# Side-chain replacements in a minibinder against nitrate reductase

Target, nitrate reductase (possibly a single domain): MLAGLLDRFRRPKPDPEDVARVRGWVVAALGLGEGDHVTISEIECADPACPGLETVVLVMRAGEKTRAVKIAGSLVTITQPMVAKSFTG

Starting minibinder: GVVFKDIEVEEEIVDGVPLITFRVRVSRSDIRKNPADLVVEAHKLILKYLGLSLDDSDLIDNITMRMFRDKNGNYYLLANTPKKKIAIELEPN

Modelled complex:
Amino acid sequence: MLAGLLDRFRRPKPDPEDVARVRGWVVAALGLGEGDHVTISEIECADPACPGLETVVLVMRAGEKTRAVKIAGSLVTITQPMVAKSFTG
Amino acid sequence: GVVFKDIEVEEEIVDGVPLITFRVRVSRSDIRKNPADLVVEAHKLILKYLGLSLDDSDLIDNITMRMFRDKNGNYYLLANTPKKKIAIELEPN
């Protein structure tokens, strides 16, 4: 039964302002347009050497494979230079 | 990339809340080392199951995920959509 999982969904979502800020930087860095999509997720690291949170950005463009970029740190710690660096290669 | 194997799905209503639970087999190495690829595969699974395409921009942009470890050491990906709660239980290989 999923009763324990229901309690986990009561956890706060990432702050929408932080999501929008990082999304905006990704859109600008890649020149994304209408019909392109960005999702932002926070991941508890499973690696013992990484005992914190990581941010995963998915970029979806029509006709292209989904691009996934991992940025070290929680969403609130992500800066514009970190995003720019992550998408320049 | 990450491959989800032996995918099982269950839809339930628990205390009036509609839940979709996927159970997937995935390598322990991928859980530890490839979290971005895990998110990609989970996102694809959710879109396929819900019948969503890139034309559904409001729903896609609002599918945010959190990966966490429960008290028993099991890993889950949780996604909220406006209409449903979705859990992907990761069973290590």

All structures and binding changes described here were computed, not measured.

## The binder's loop, first helix and third strand

The first variant carried L54R+R66V. In the parent, the best design so far, loop residue L54 touched target H37, M60 and A62, while R66 on strand 3 lay against target R11 and hydrogen-bonded to the target P12 backbone. Predicted binding was unchanged, and the parent was kept. R54 bonded to the target G35 backbone, and V66 met target P14. Relief of repulsion between the arginines may have offset the lost contacts.

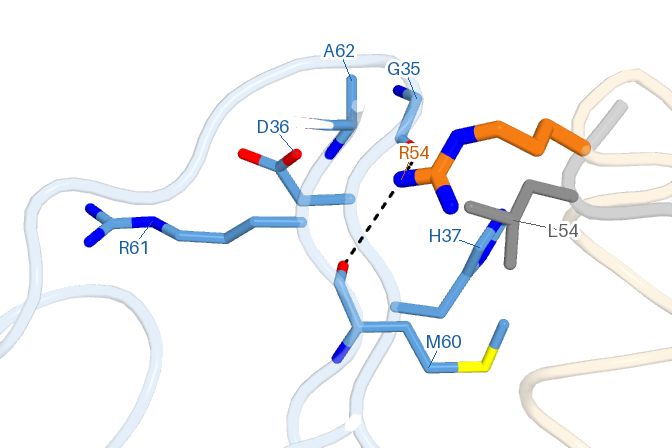
L54R, with the old side chain in gray, the new one in orange, and target G35, H37, M60 and A62 in blue. Throughout, dashed lines are the polar contacts of just the one model drawn; the text counts only contacts that most of the models share.

R32W+E89G replaced a helix 1 arginine resting on target A46, D47 and P48, and a strand 5 glutamate with no steady partner. The pair was predicted to diminish binding and was dropped. W32 no longer reached target D47, and binder R69 lost its backbone hydrogen bond to target E44. Arginine may suit this acidic loop better, though glycine could also have loosened strand 5.

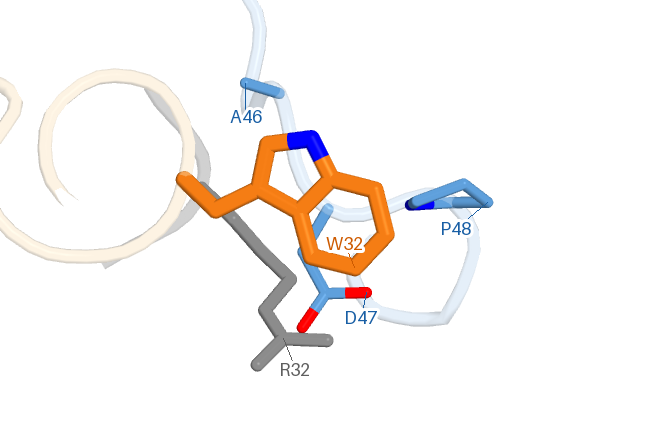
R32W beside target A46, D47 and P48.

In R66H+M67N, both replacements fell on strand 3, where R66 contacted target R11 and P12, and M67 paired its backbone with target E42 and E44 while covering target I43. The variant was predicted to destabilize the complex and was set aside. H66 bonded to the target R8 backbone and N67 to target R11 and E44, but backbone pairing with target E42 disappeared. The new bonds probably could not make up for disrupted strand pairing.

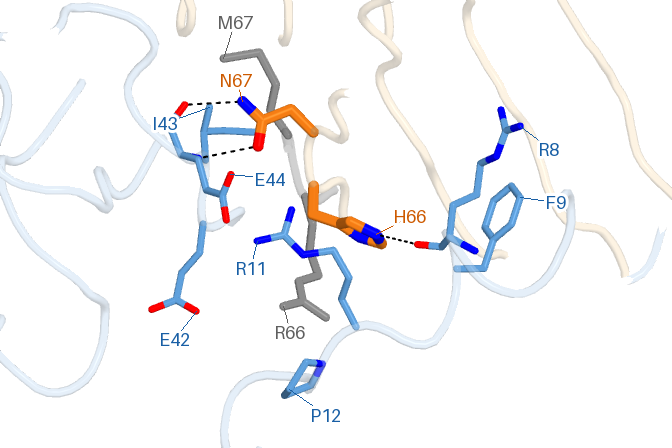
R66H+M67N with target R8, R11, E42, I43 and E44.

D61N+L78K altered a loop aspartate hydrogen-bonded to target H37 and a strand 4 leucine lying on target R8 and F9. Predicted binding diminished, so the parent stayed. N61 bonded instead to target R23 and V38, and K78 kept only target F9. Losing the histidine bond or bringing a positive charge toward target R8 could each have been responsible.

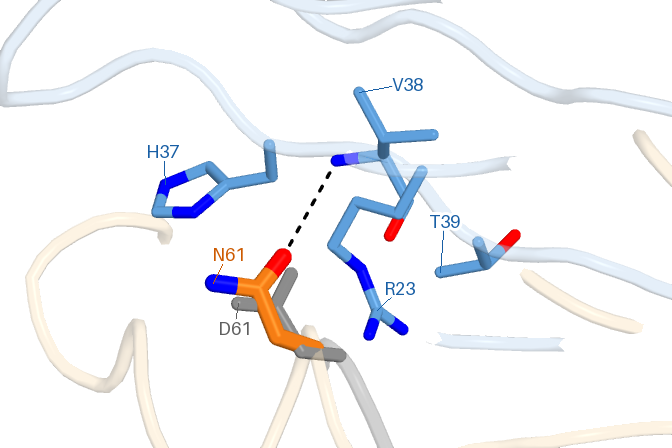
D61N among target R23, H37, V38 and T39.

## The binder's helices and sheet

I31Q+A36G changed a helix 1 residue that grazed target A46 and a helix 2 alanine seated on target V56. It was predicted to destabilize the complex severely and was discarded. Q31 found no steady partner, G36 only brushed target A68 and K70, and binder M65 and R69 lost backbone bonds to the target. Glycine may have both removed a useful methyl group and weakened the helix, although its effect was not isolated.

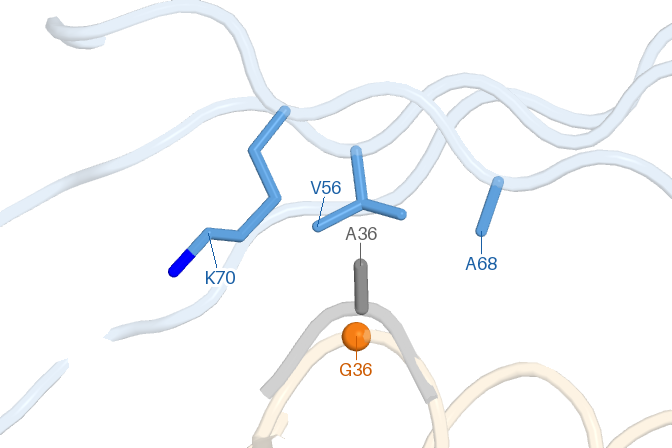
A36G near target V56, A68 and K70.

D61N+M65W again replaced the partner of target H37, along with a strand 3 methionine whose backbone bonded to target S41 and E42. Binding was predicted to diminish sharply, and neither replacement was kept. N61 made only glancing contacts. W65 held on to target S41, but both it and binder M67 lost their pairing with target E42, suggesting that the bulky indole displaced the strand.

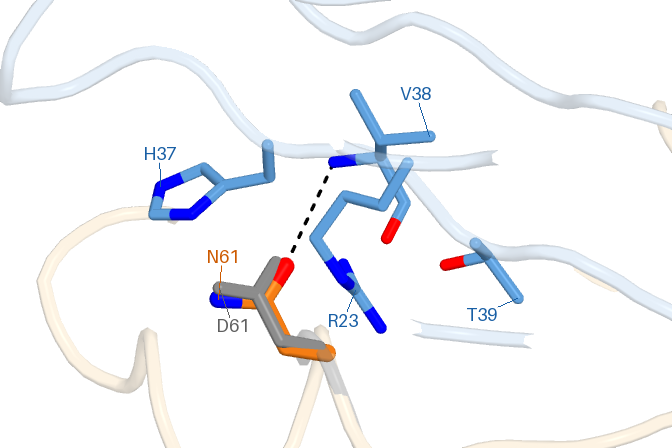
D61N shown against target R23, H37, V38 and T39.

Y76A+I86M replaced a strand 4 tyrosine lying against target R8 and a strand 5 isoleucine at the fringe of target F9. The complex was predicted to be about as stable as before, and the parent remained. A76 scarcely reached target R8, and M86 stayed peripheral. The tyrosine ring appeared dispensable here.

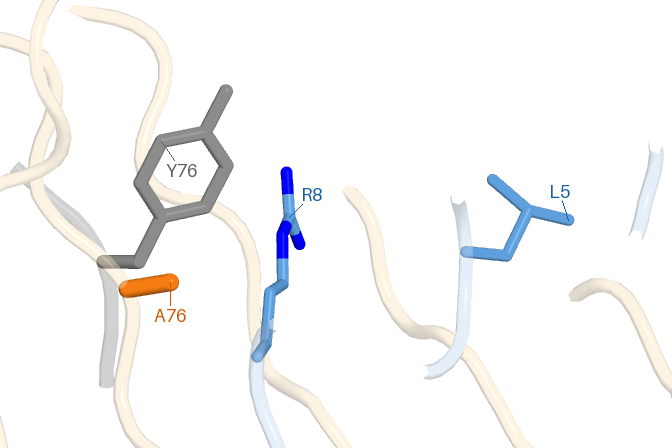
Y76A beside target L5 and R8.

Next came I60K+F68M. Loop residue I60 had touched target H37 and M60, and F68 on strand 3 had touched target R8 and E44. Predicted binding held level, and the variant was not adopted. K60 largely withdrew, M68 settled on target R11, and binder T64 gained a bond to the target I40 backbone. These gains and losses may have cancelled.

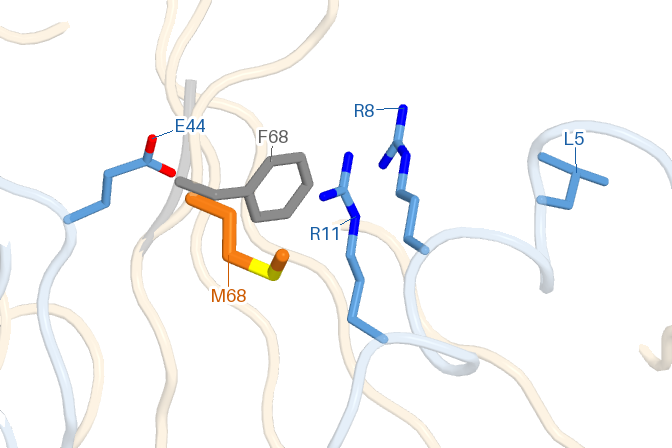
F68M with target L5, R8, R11 and E44.

H43I+R69H involved a helix 2 histidine on target L58 and M60, and the strand 3 arginine whose backbone bonded to target E44. The pair was predicted to destabilize the complex greatly and was dropped. I43 of the binder retained only target L58, H69 lost the backbone bond, and binder A36 left target V56. Weakening the helix and strand contacts together may explain the size of the effect.

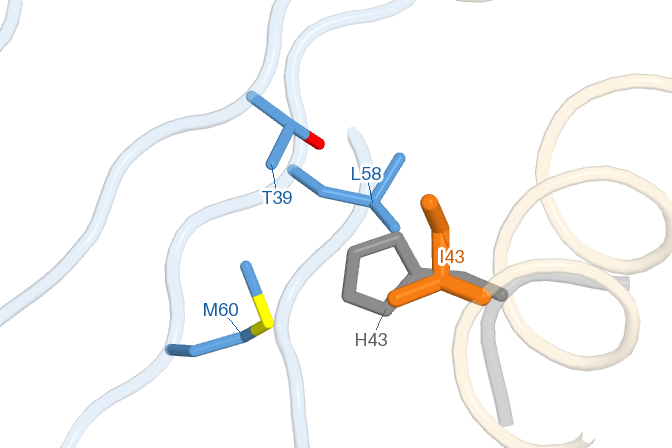
H43I facing target T39, L58 and M60.

A36M+M67F enlarged the residues resting on target V56 and I43, respectively. It was predicted to diminish binding, leaving the parent in place. M36 extended to target A68, V69 and K70, and F67 preserved the strand pairing, but binder V39 lost target I43 and binder Y75 lost target A46. The added bulk may have pushed neighboring contacts apart.

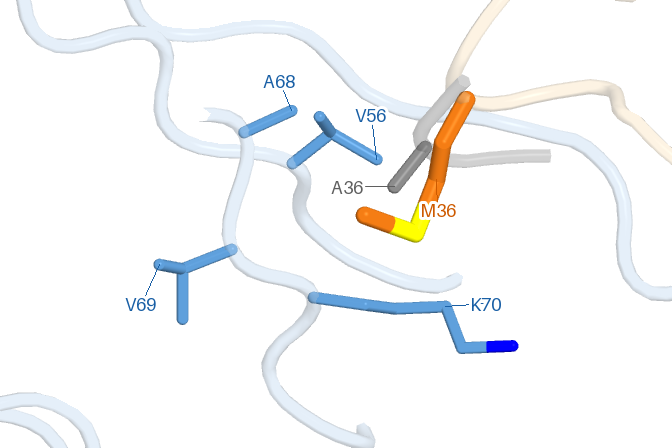
A36M among target V56, A68, V69 and K70.

V17A+R66V shortened a strand 2 valine touching target L6 and the arginine beside target R11 and P12. No clear change in binding was predicted, so the parent was retained. A17 lost contact, V66 lay against target R11 and P14, and binder V14 picked up target F9. Valine favors strands, which may be why both variants carrying it at position 66 were tolerated.

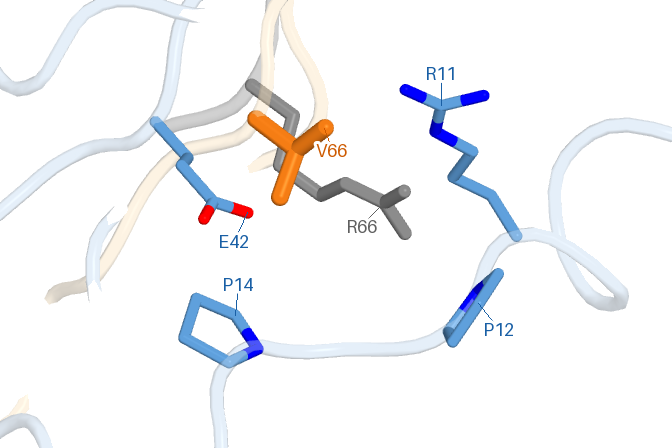
R66V beside target R11, P12, P14 and E42.

I31V+P35A changed two lightly engaged helix residues, I31 near target A46 and P35 near target I43, E54 and K70. The variant was predicted to destabilize the complex and was not kept. Both new residues remained marginal, while binder R69 lost its backbone bond to target E44. The local contacts did not explain the result.

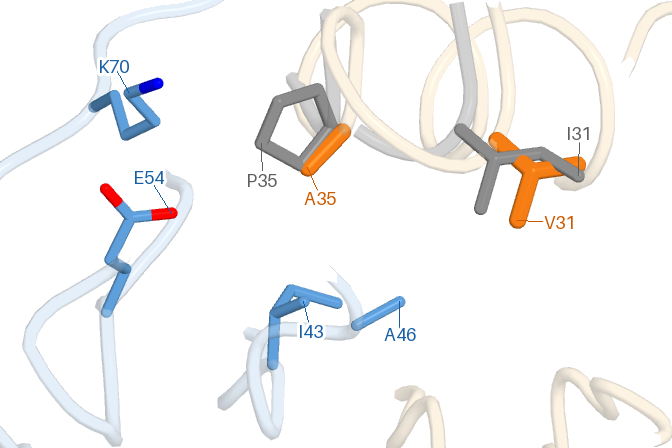
I31V+P35A with target I43, A46, E54 and K70.

A36M+R66P revisited the alanine on target V56 and the arginine against target R11 and P12. Predicted binding diminished steeply, and the variant was discarded. M36 again spread toward target K70, and P66 touched target P14, but binder M65 lost its pairing with target E42. Proline lacks an amide hydrogen and constrains the backbone, so it probably distorted strand 3, adding to any cost of M36.

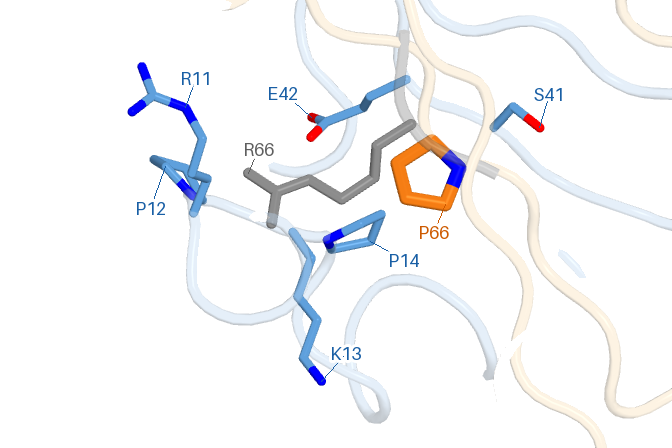
R66P near target R11, P12, P14, S41 and E42.

## Around the target's N-terminal helix and loop

N80D+I86V replaced a strand 4 asparagine touching target F9 and K13, and the isoleucine that skimmed target F9. The pair was predicted to stabilize the complex and became the parent. D80 formed a salt bridge with target K13, while V86 remained peripheral. Charge complementarity with this basic stretch was a plausible reason, though neither replacement was tested alone.

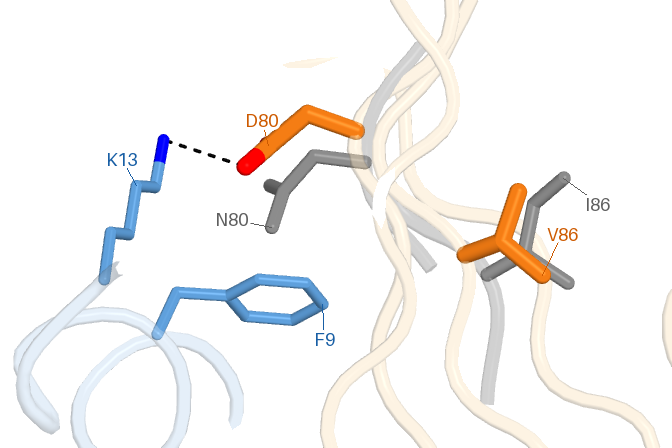
N80D+I86V beside target F9 and K13.

F68R+A79L followed. In the new parent, F68 rested on target R11, and A79 on strand 4 hardly reached target F9. The variant was predicted to boost binding and was carried forward. R68 formed a salt bridge with target E42 and bonded to the backbones of target P12 and E42, despite the nearby positive charge of target R11. These bonds may have outweighed the loss of binder D80's salt bridge. L79 made little contact but could have helped indirectly.

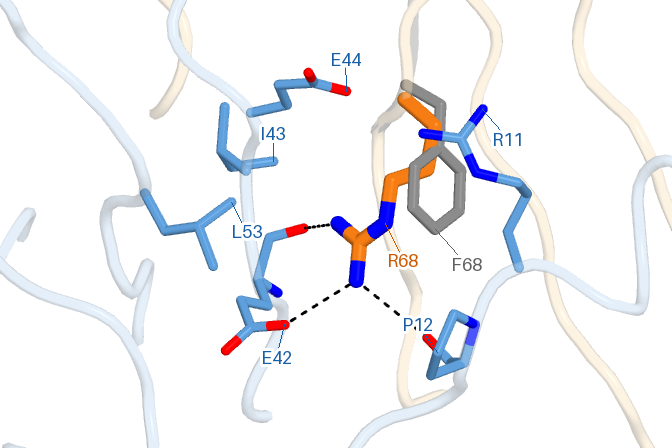
F68R among target R11, P12, E42 and E44.

V86S+E89Y altered strand 5, where V86 grazed target F9 and E89 by now formed a salt bridge with target R8. It was predicted to diminish binding, and the parent stood. Y89 hydrogen-bonded to target R8, S86 stayed marginal, and binder M65 lost its backbone bond to target S41. A neutral hydrogen bond was probably a poor substitute for the charge pair, and serine may have weakened the strand.

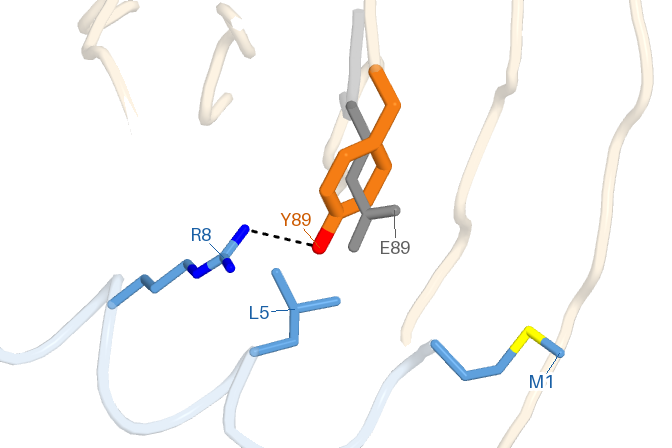
E89Y with target M1, L5 and R8.

## The face of the target's sheet

K33N+H43Q replaced a helix 1 lysine without a steady partner and the histidine lying on target L58 and M60. The variant was predicted to stabilize the complex and became the parent. Q43 kept both contacts and added packing and a hydrogen bond with target T39, while N33 had no steady contact. Glutamine seemed to offer reach and polarity that isoleucine had lacked, although a contribution from N33 could not be excluded.

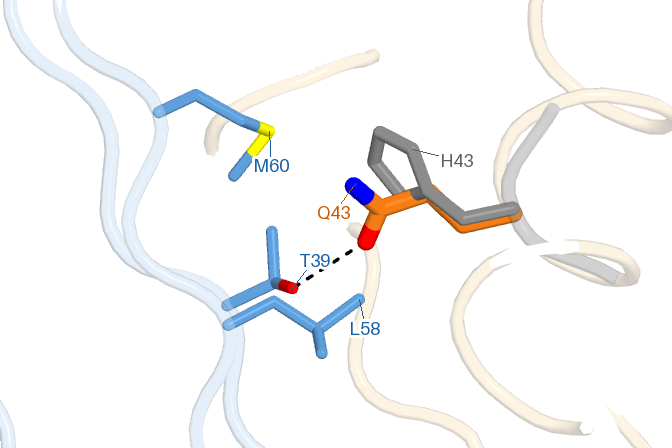
H43Q facing target T39, L58 and M60.

## The interface as a whole

The best design carried K33N+H43Q+F68R+A79L+N80D+I86V. It was predicted to bind far better than the starting design, and its interface was modelled with confidence.

Final minibinder: GVVFKDIEVEEEIVDGVPLITFRVRVSRSDIRNNPADLVVEAQKLILKYLGLSLDDSDLIDNITMRMRRDKNGNYYLLLDTPKKKVAIELEPN

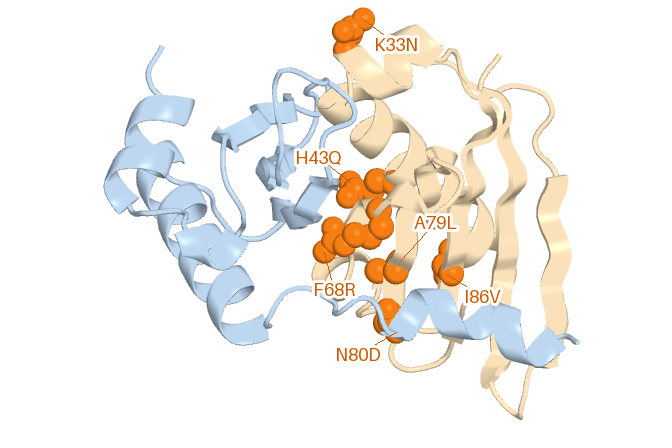
The final complex, with the target in pale blue, the binder in pale orange, and side chains that differ from the start as orange spheres.

Above all, the predictions favored an intact strand 3, with the backbones of binder M65, M67 and R69 bonded to target S41, E42 and E44. Every variant that lost one of these bonds had diminished predicted binding. Beside that strand, binder A36, V39 and V40 supplied compact nonpolar side chains for target I43, V56 and L58. Binder position 43 did best with glutamine, which could both pack and hydrogen-bond to target T39.

Around this core, the predictions favored complementary polar residues: binder R68 for target E42, binder D80 and E89 for target K13 and R8, binder D61 for target H37, and binder R32 near target D47. Nonpolar binder residues V14, L19, L78 and A87 covered target L5, L6 and F9. Binder positions 17, 54, 60 and 76 tolerated the replacements tried, and position 66 accepted valine.

Because replacements came in pairs, individual liabilities remained inferences. The predictions argued against proline at binder position 66, tryptophan at 65, asparagine or phenylalanine at 67, glycine or methionine at 36, isoleucine at 43 together with histidine at 69, and loss of the acidic side chains at 61 and 89.